The target is a MerR family transcriptional regulator from Bacillota, possibly a single domain of it.

Target sequence: MKAEQQEGCGLKTYKIGEIAKMLGISAETIRNYEKKGLICPYKEESNYRYFDIIQINHLLNLQKYQKYGYTLHEIREIMEEDSMLEVELSLENKEQDLMNAAFHLNLKLNSIHTTINCMLQAQNAKQGCFLGQRPALYRLNYQKNHELITDEEVQKELVRWLKYADLPFMSGSAQLDTMMKLEHAFDFGFCLDQKTAEFLGIQESEIVKFYKSCPAIVFYYEATPHQDMAEVSRMLMEYAQKQKLRISGESISRVIFARWGQHMEYHISHLVWVPYEKLNT

Starting minibinder: MTAEELLEAYLADRQAEAKDYAANIKDPLFSEEDKELNRRLYRRSKEFQEYLKKELEIEIARNK

In silico complex, binder last:
Amino acid sequence: MKAEQQEGCGLKTYKIGEIAKMLGISAETIRNYEKKGLICPYKEESNYRYFDIIQINHLLNLQKYQKYGYTLHEIREIMEEDSMLEVELSLENKEQDLMNAAFHLNLKLNSIHTTINCMLQAQNAKQGCFLGQRPALYRLNYQKNHELITDEEVQKELVRWLKYADLPFMSGSAQLDTMMKLEHAFDFGFCLDQKTAEFLGIQESEIVKFYKSCPAIVFYYEATPHQDMAEVSRMLMEYAQKQKLRISGESISRVIFARWGQHMEYHISHLVWVPYEKLNT
Amino acid sequence: MTAEELLEAYLADRQAEAKDYAANIKDPLFSEEDKELNRRLYRRSKEFQEYLKKELEIEIARNK
Repeated sequence: MKAEQQEGCGLKTYKIGEIAKMLGISAETIRNYEKKGLICPYKEESNYRYFDIIQINHLLNLQKYQKYGYTLHEIREIMEEDSMLEVELSLENKEQDLMNAAFHLNLKLNSIHTTINCMLQAQNAKQGCFLGQRPALYRLNYQKNHELITDEEVQKELVRWLKYADLPFMSGSAQLDTMMKLEHAFDFGFCLDQKTAEFLGIQESEIVKFYKSCPAIVFYYEATPHQDMAEVSRMLMEYAQKQKLRISGESISRVIFARWGQHMEYHISHLVWVPYEKLNT
Repeated sequence: MTAEELLEAYLADRQAEAKDYAANIKDPLFSEEDKELNRRLYRRSKEFQEYLKKELEIEIARNK
């Protein structure tokens, strides 16, 4: 027989407000637990809810499973399970999930670390072009000039890459031929560093291209809707000529900062790599 | 590629770039501003290398 009386069954009881304060949650949250079958408080004629220490301990255990990352539905299944083995198996799966999540933080740290390094290089590049190194990259274009690529294979691959949206970086590119003609055109896409891409199982294909690590001219520019890319290309060609370098491939950028300007117009800051070869003198 | 191999590759990348930054700091053709950038990049690389070494040890222990 359940005890429906305060103190009359030998256990002190508490009102929902007292329990909510103790647990640091709302009374509505506790009512939701009752609705989902996770707790069964005692009720008097007045329909006030009363909890004894046993029910409080069930609430504390419920919170522990929520901290492990279980949904309320999953917790209900655990609390209804008669088999310690089935609960153990569930916890083993959660342990694996948590280990995978912890490992994924290392990928995020690598991404943020390299982004900060690119921002520092961009600050230096405000002084003008300098020589550096482009990392090895896998690239997926999703935009050609000013139009989205609507090919189903491209869109399907984009969904796969955006599943890890914190890892790829946004990137502009311009073909060597376009740069040599001082034309205002480039493509937009995502890049992943070689090691991260290969860990994620990304492979070169007709739509995913691999770019080797290489020496590169490095420069900074901030793209706006009205910026003339021909001026940027001219600056690059003049630097290459002065340094006795031959541009040897397409430009690739890393978007390092994007913001709305003072008038709600976009500003996209790029660190740009342009591969080169030294001219024989 | 395994999780251990990825952490090894990240560490190797940071070690290789730190060597480049150190070389640039010593290069008389680099301006003092360029050298200061490379000193900052070098310090950041060394700090991240220490973090990655600890994470690699953890990952190696998990595979035993």

All structures and binding outcomes here are computer predictions, not measurements.

## Step 1: Arg44

What does p.Arg44Leu do in the binder's second helix?

Prediction: The variant ranks worse. Arg44 hydrogen-bonds to the target's His113 and Asn117 and rests against Ile116. Leucine's side chain cannot make those bonds, which may explain why no reliable complex emerges.

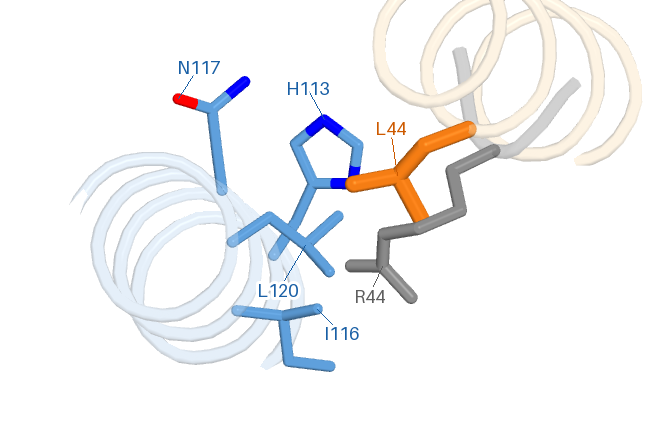
p.Arg44Leu near target His113, Ile116 and Asn117, with the old side chain gray, the new one orange and target residues blue. In every panel, a dashed line is a polar contact in that particular model; the text follows the consensus of the predictions, so the two can differ.

## Step 2: Leu37

How does p.Leu37Phe fare on the same helix?

Prediction: Binding is expected to weaken. Leu37 lies against target Leu120 and Asn124. With phenylalanine the binder's placement is uncertain, perhaps because a rigid ring fits poorly there.

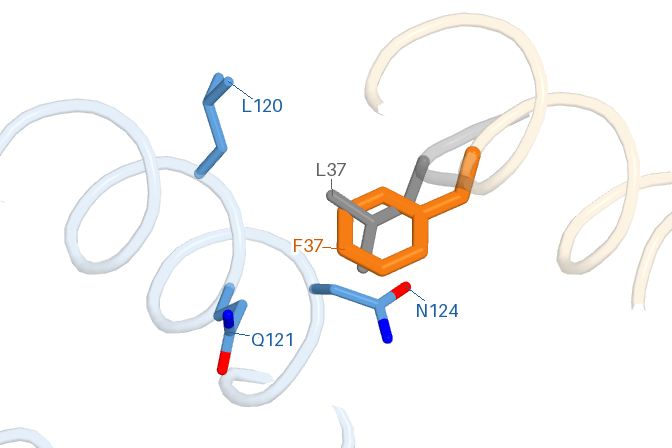
p.Leu37Phe beside target Leu120, Gln121 and Asn124.

## Step 3: Leu37 and Tyr51

What follows from p.Leu37Glu/p.Tyr51Asp?

Prediction: The pair ranks worse, with no dependable binding arrangement. Leu37 covers target Leu120, while Tyr51 covers target Leu109 and hydrogen-bonds to Asn106. Acids are poor partners for leucines, but either mutation could be responsible.

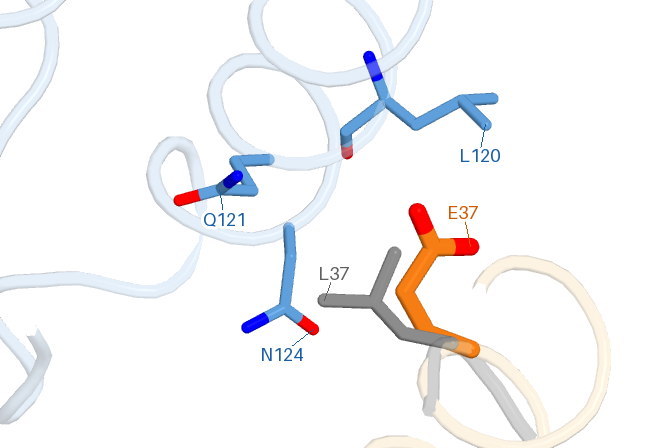
p.Leu37Glu, overlaid on the earlier design's pose, near target Leu120, Gln121 and Asn124.

## Step 4: Glu17 and Glu33

What about p.Glu17Lys/p.Glu33Asp, one in each helix?

Prediction: This variant is predicted to bind more weakly, and its position is unresolved. Glu17 only grazes target His113 and Asn117, whereas Glu33 hydrogen-bonds to target Gln127. The charge reversal, the shorter acid or both may matter.

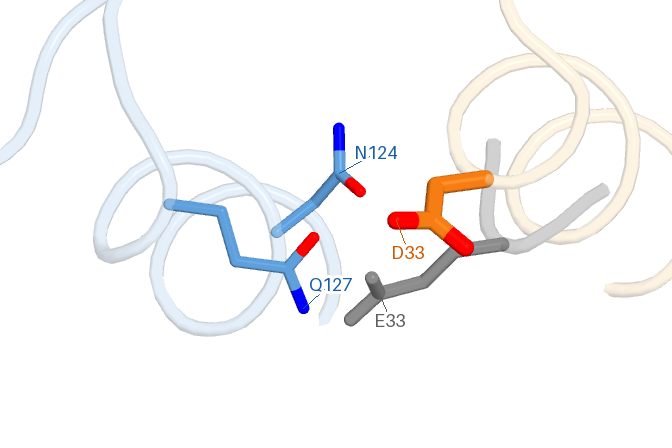
p.Glu33Asp near target Asn124 and Gln127.

## Step 5: Ala9

How does the first helix take p.Ala9Tyr?

Prediction: It ranks worse. Ala9 sits against target Lys195, and the much larger tyrosine may crowd that spot, though the modelled complex is too uncertain to show it.

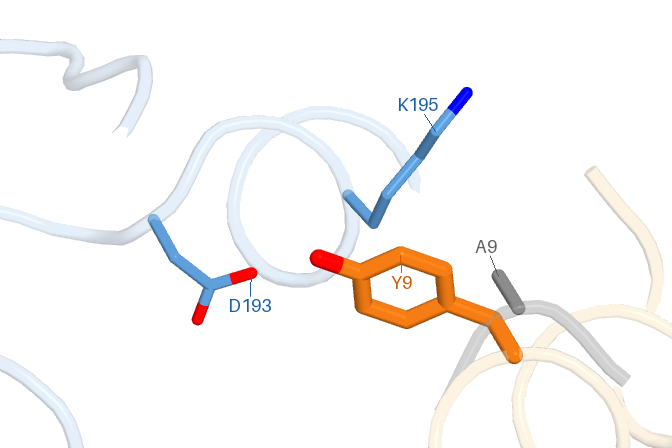
p.Ala9Tyr beside target Asp193 and Lys195.

## Step 6: Leu7 and Tyr51

What comes of p.Leu7Ile/p.Tyr51Phe?

Prediction: Weaker binding is expected, and no convincing complex forms. Isoleucine reshapes a side chain that meets target Phe103 and Asn106. Phenylalanine lacks the hydroxyl that Tyr51 offers Asn106. Their effects cannot be separated.

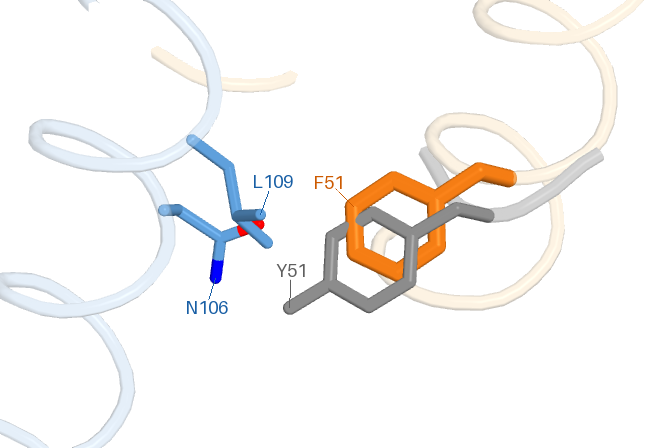
p.Tyr51Phe near target Asn106 and Leu109.

## Step 7: Leu41

What does p.Leu41Phe do midway along the second helix?

Prediction: The design ranks worse. Leu41 nestles against target Asn117, where a ring may be too bulky. The variant has no trustworthy placement to confirm this.

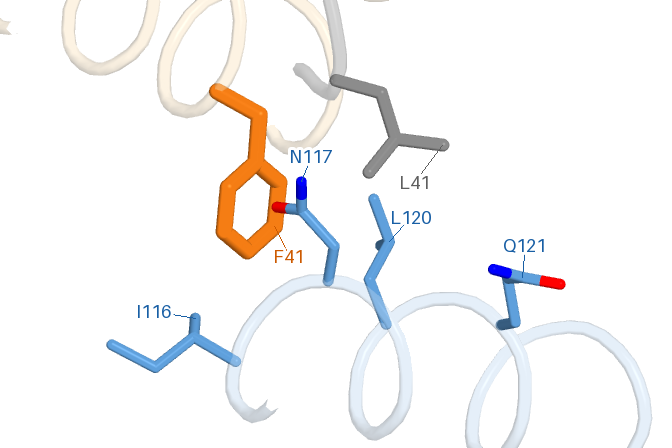
p.Leu41Phe among target Ile116, Asn117, Leu120 and Gln121.

## Step 8: Phe48

Does p.Phe48Met make a difference?

Prediction: The ranking is about the same. Methionine keeps the ring's contacts with target Leu109 and His113 but loses Asn110, and binder Glu55 no longer rests against target Asn106. A flexible hydrophobic side chain apparently suffices, but the mutation is not kept.

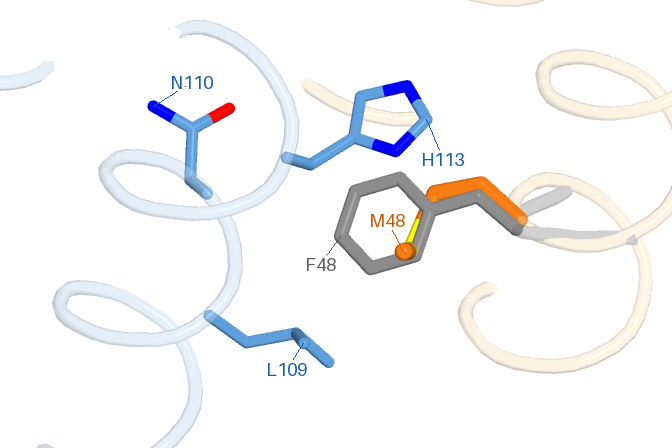
p.Phe48Met against target Leu109, Asn110 and His113.

## Step 9: Met1

What happens with p.Met1Tyr at the binder's tip?

Prediction: Expected binding hardly changes. Met1 touches target Phe199, and tyrosine additionally reaches Lys195 and Glu198. The wider contact brings no evident benefit, so the starting design remains the running best.

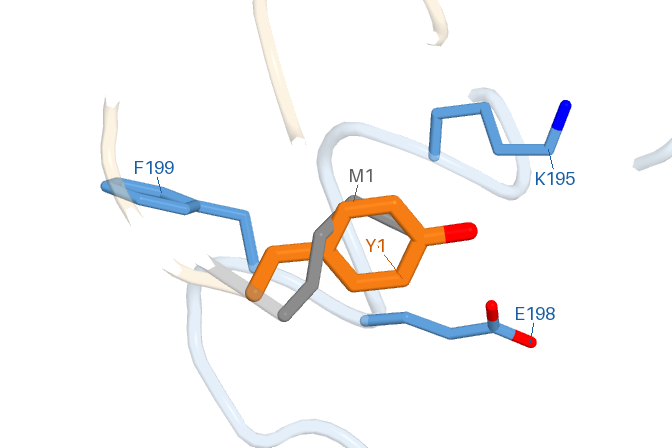
p.Met1Tyr near target Lys195, Glu198 and Phe199.

## Step 10: Asp20

How does p.Asp20Met fare in the first helix?

Prediction: The variant is predicted to bind far more tightly and becomes the running best. Asp20 has no lasting target contact, whereas methionine reaches Gln133 on a target strand. Binder Leu37 also gains target Phe130, and binder Tyr10 gains target Lys195. A longer, uncharged side chain plausibly helps the binder settle against the strands.

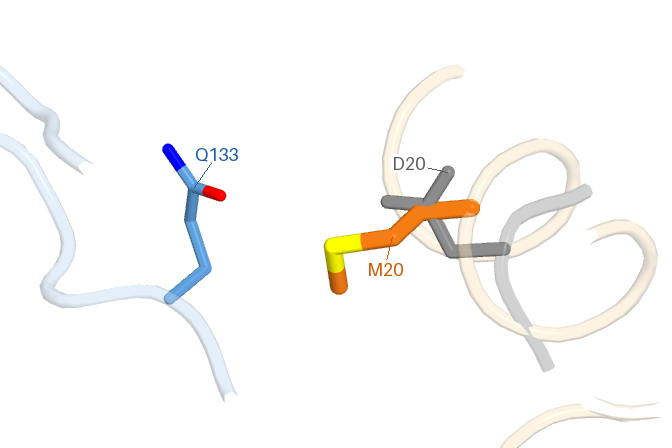
p.Asp20Met beside target Gln133.

## Step 11: Glu55

With Met20 in place, what does p.Glu55Gln do?

Prediction: It ranks about level with the running best and is not retained. Glu55 hydrogen-bonds to target Asn106, while glutamine only brushes it. That bond seems to contribute little.

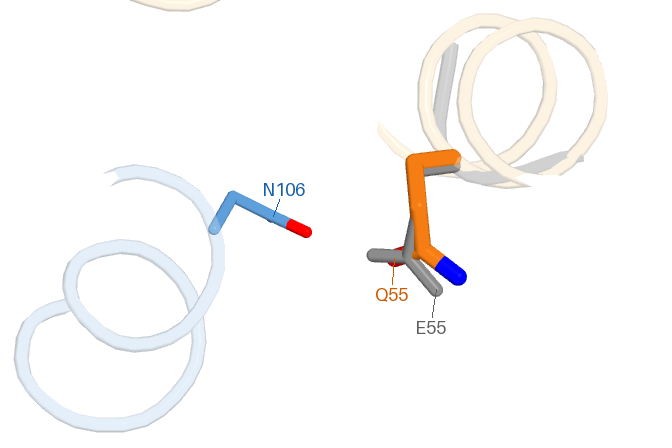
p.Glu55Gln near target Asn106.

## Step 12: Leu29

What is the effect of p.Leu29Arg in the loop between the helices?

Prediction: Binding is modelled as weaker. Leu29 makes no persistent target contact, but arginine brings a positive charge near target Lys278. Repulsion is a likely cause.

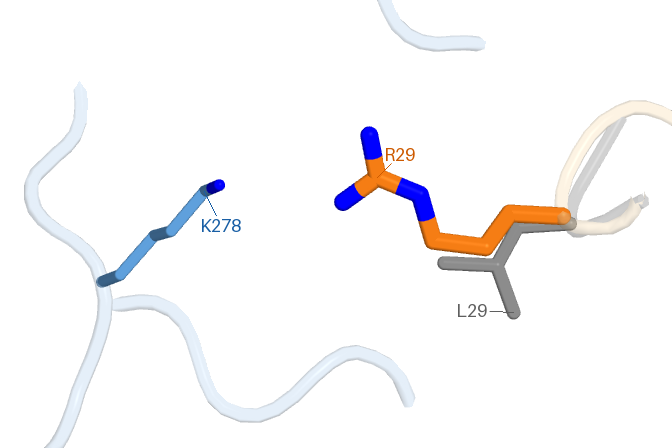
p.Leu29Arg near target Lys278.

## Step 13: Arg14

How does p.Arg14Met compare?

Prediction: It ranks worse than the running best. Arg14 in the first helix hydrogen-bonds to target Asn110, whereas methionine merely skims Asn110 and His113. Losing the polar partner probably accounts for the drop.

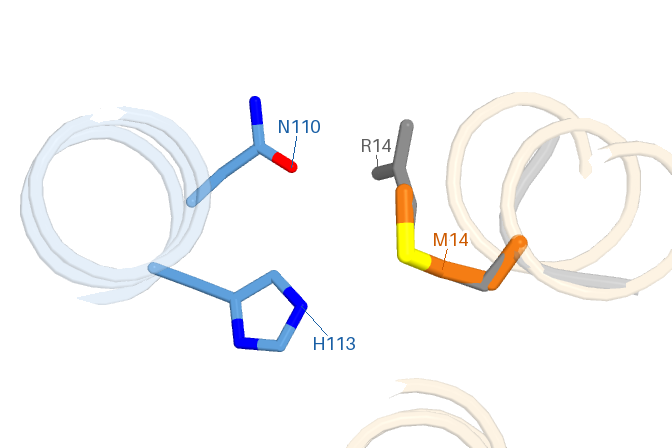
p.Arg14Met near target Asn110 and His113.

## Step 14: Ala9

What does p.Ala9Gly do?

Prediction: Tighter binding is expected, and Gly9 joins Met20 in the running best. Contact between this position and target Lys195 fades, while binder Met1 gains target Glu198 and binder Leu41 gains target Gln121. Binder Asp13 also nears the like-charged target Asp193. Glycine usually destabilizes helices, but together with the tyrosine result, this suggests that space is tight here.

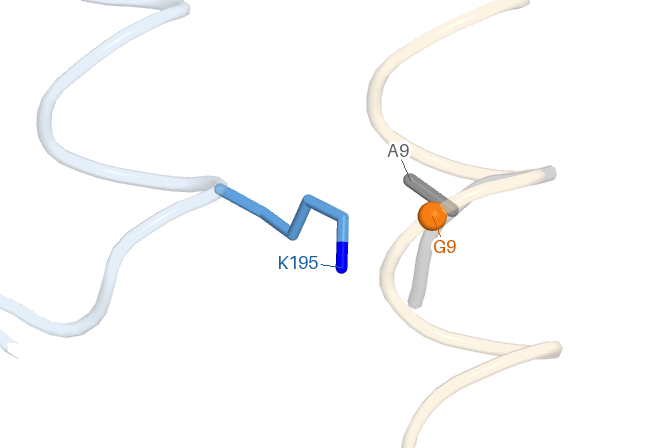
p.Ala9Gly beside target Lys195.

## Step 15: Ala3 and Glu33

Where does p.Ala3Pro/p.Glu33Asn lead?

Prediction: The pair ranks better, and both mutations enter the running best. Proline, well tolerated at the start of a helix, keeps alanine's contact with target Phe103 and adds Phe199. Glu33 by now only grazes target Asn124 and Gln127, whereas asparagine hydrogen-bonds to Gln127. Either mutation or both could supply the gain.

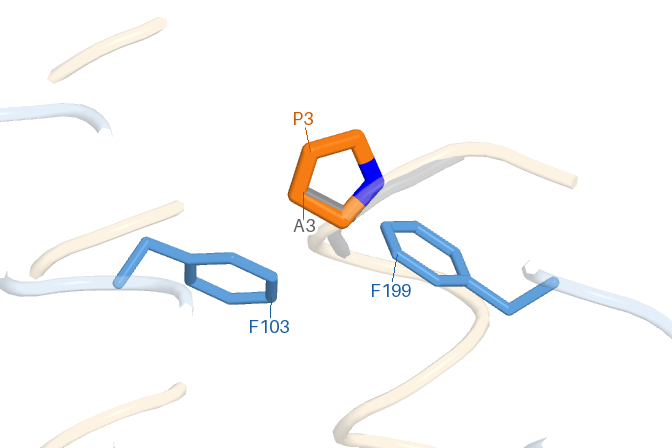
p.Ala3Pro against target Phe103 and Phe199.

## Step 16: Tyr10 and Glu55

What results from p.Tyr10Arg/p.Glu55Phe?

Prediction: This variant is predicted to bind far more weakly. Arg10 retains tyrosine's contact with target Asn110 and its hydrogen bond to Thr196, but loses Lys195, which it may repel. Phe55 touches target Asn106 without hydrogen-bonding.

Binder Met1, Leu6 and Leu7 lose target Glu198, Leu107 and Asn106, respectively, although binder Arg62 gains hydrogen bonds to target Gln96 and Asn100. The first helix appears less well seated, but neither mutation can be singled out.

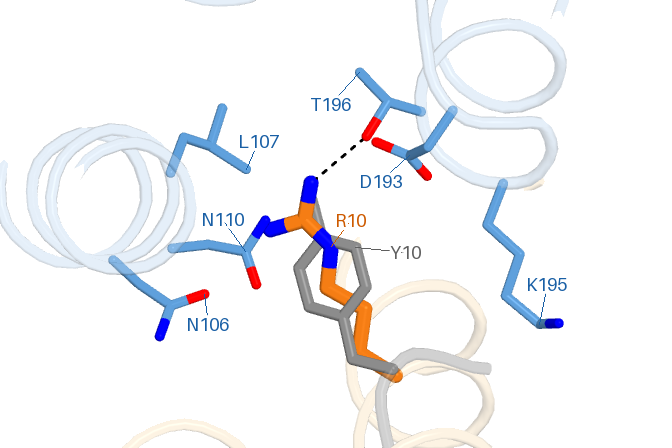
p.Tyr10Arg among target Leu107, Asn110, Lys195 and Thr196.

## The final design

The best design overall comes from step 15 and carries p.Ala3Pro/p.Ala9Gly/p.Asp20Met/p.Glu33Asn. It ranks far better than the start, with a confidently predicted interface.

Final sequence: MTPEELLEGYLADRQAEAKMYAANIKDPLFSENDKELNRRLYRRSKEFQEYLKKELEIEIARNK

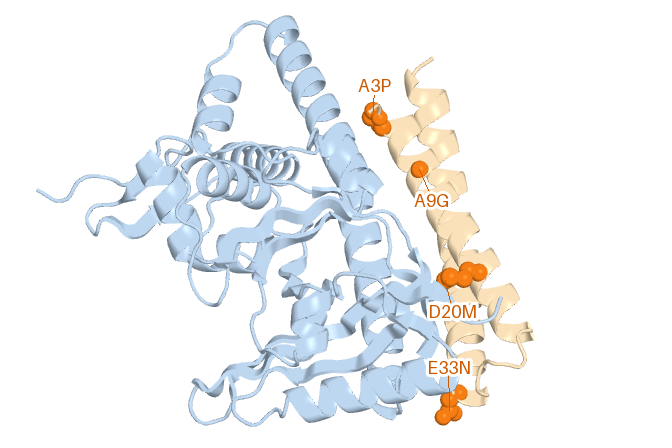
The final complex, with the target pale blue, the binder pale orange and side chains that differ from the start as orange spheres.

## What this target wants

Along the binder's first helix, the predictions favor hydrophobic Pro3, Leu6 and Leu7 over the target patch formed by Phe103, Leu107 and Phe199. They favor minimal bulk at position 9 and an arginine at 14 to hydrogen-bond with target Asn110. Met20, reaching target Gln133, gives the clearest gain. Around target Lys195 and Thr196, the best design keeps binder Tyr10 and a salt bridge from Asp13.

Along the second helix, they favor Arg44 facing target His113 and Asn117, and leucines at 37 and 41. Position 48 accepts phenylalanine or methionine, and 55 accepts glutamate or glutamine. Binder Asn33 and Tyr51 hydrogen-bond to target Gln127 and Asn106, though neither position was changed alone.

The predictions argue against aromatic rings at binder positions 9, 37 and 41, hydrophobic replacements for Arg14 or Arg44, and a positive charge at 29.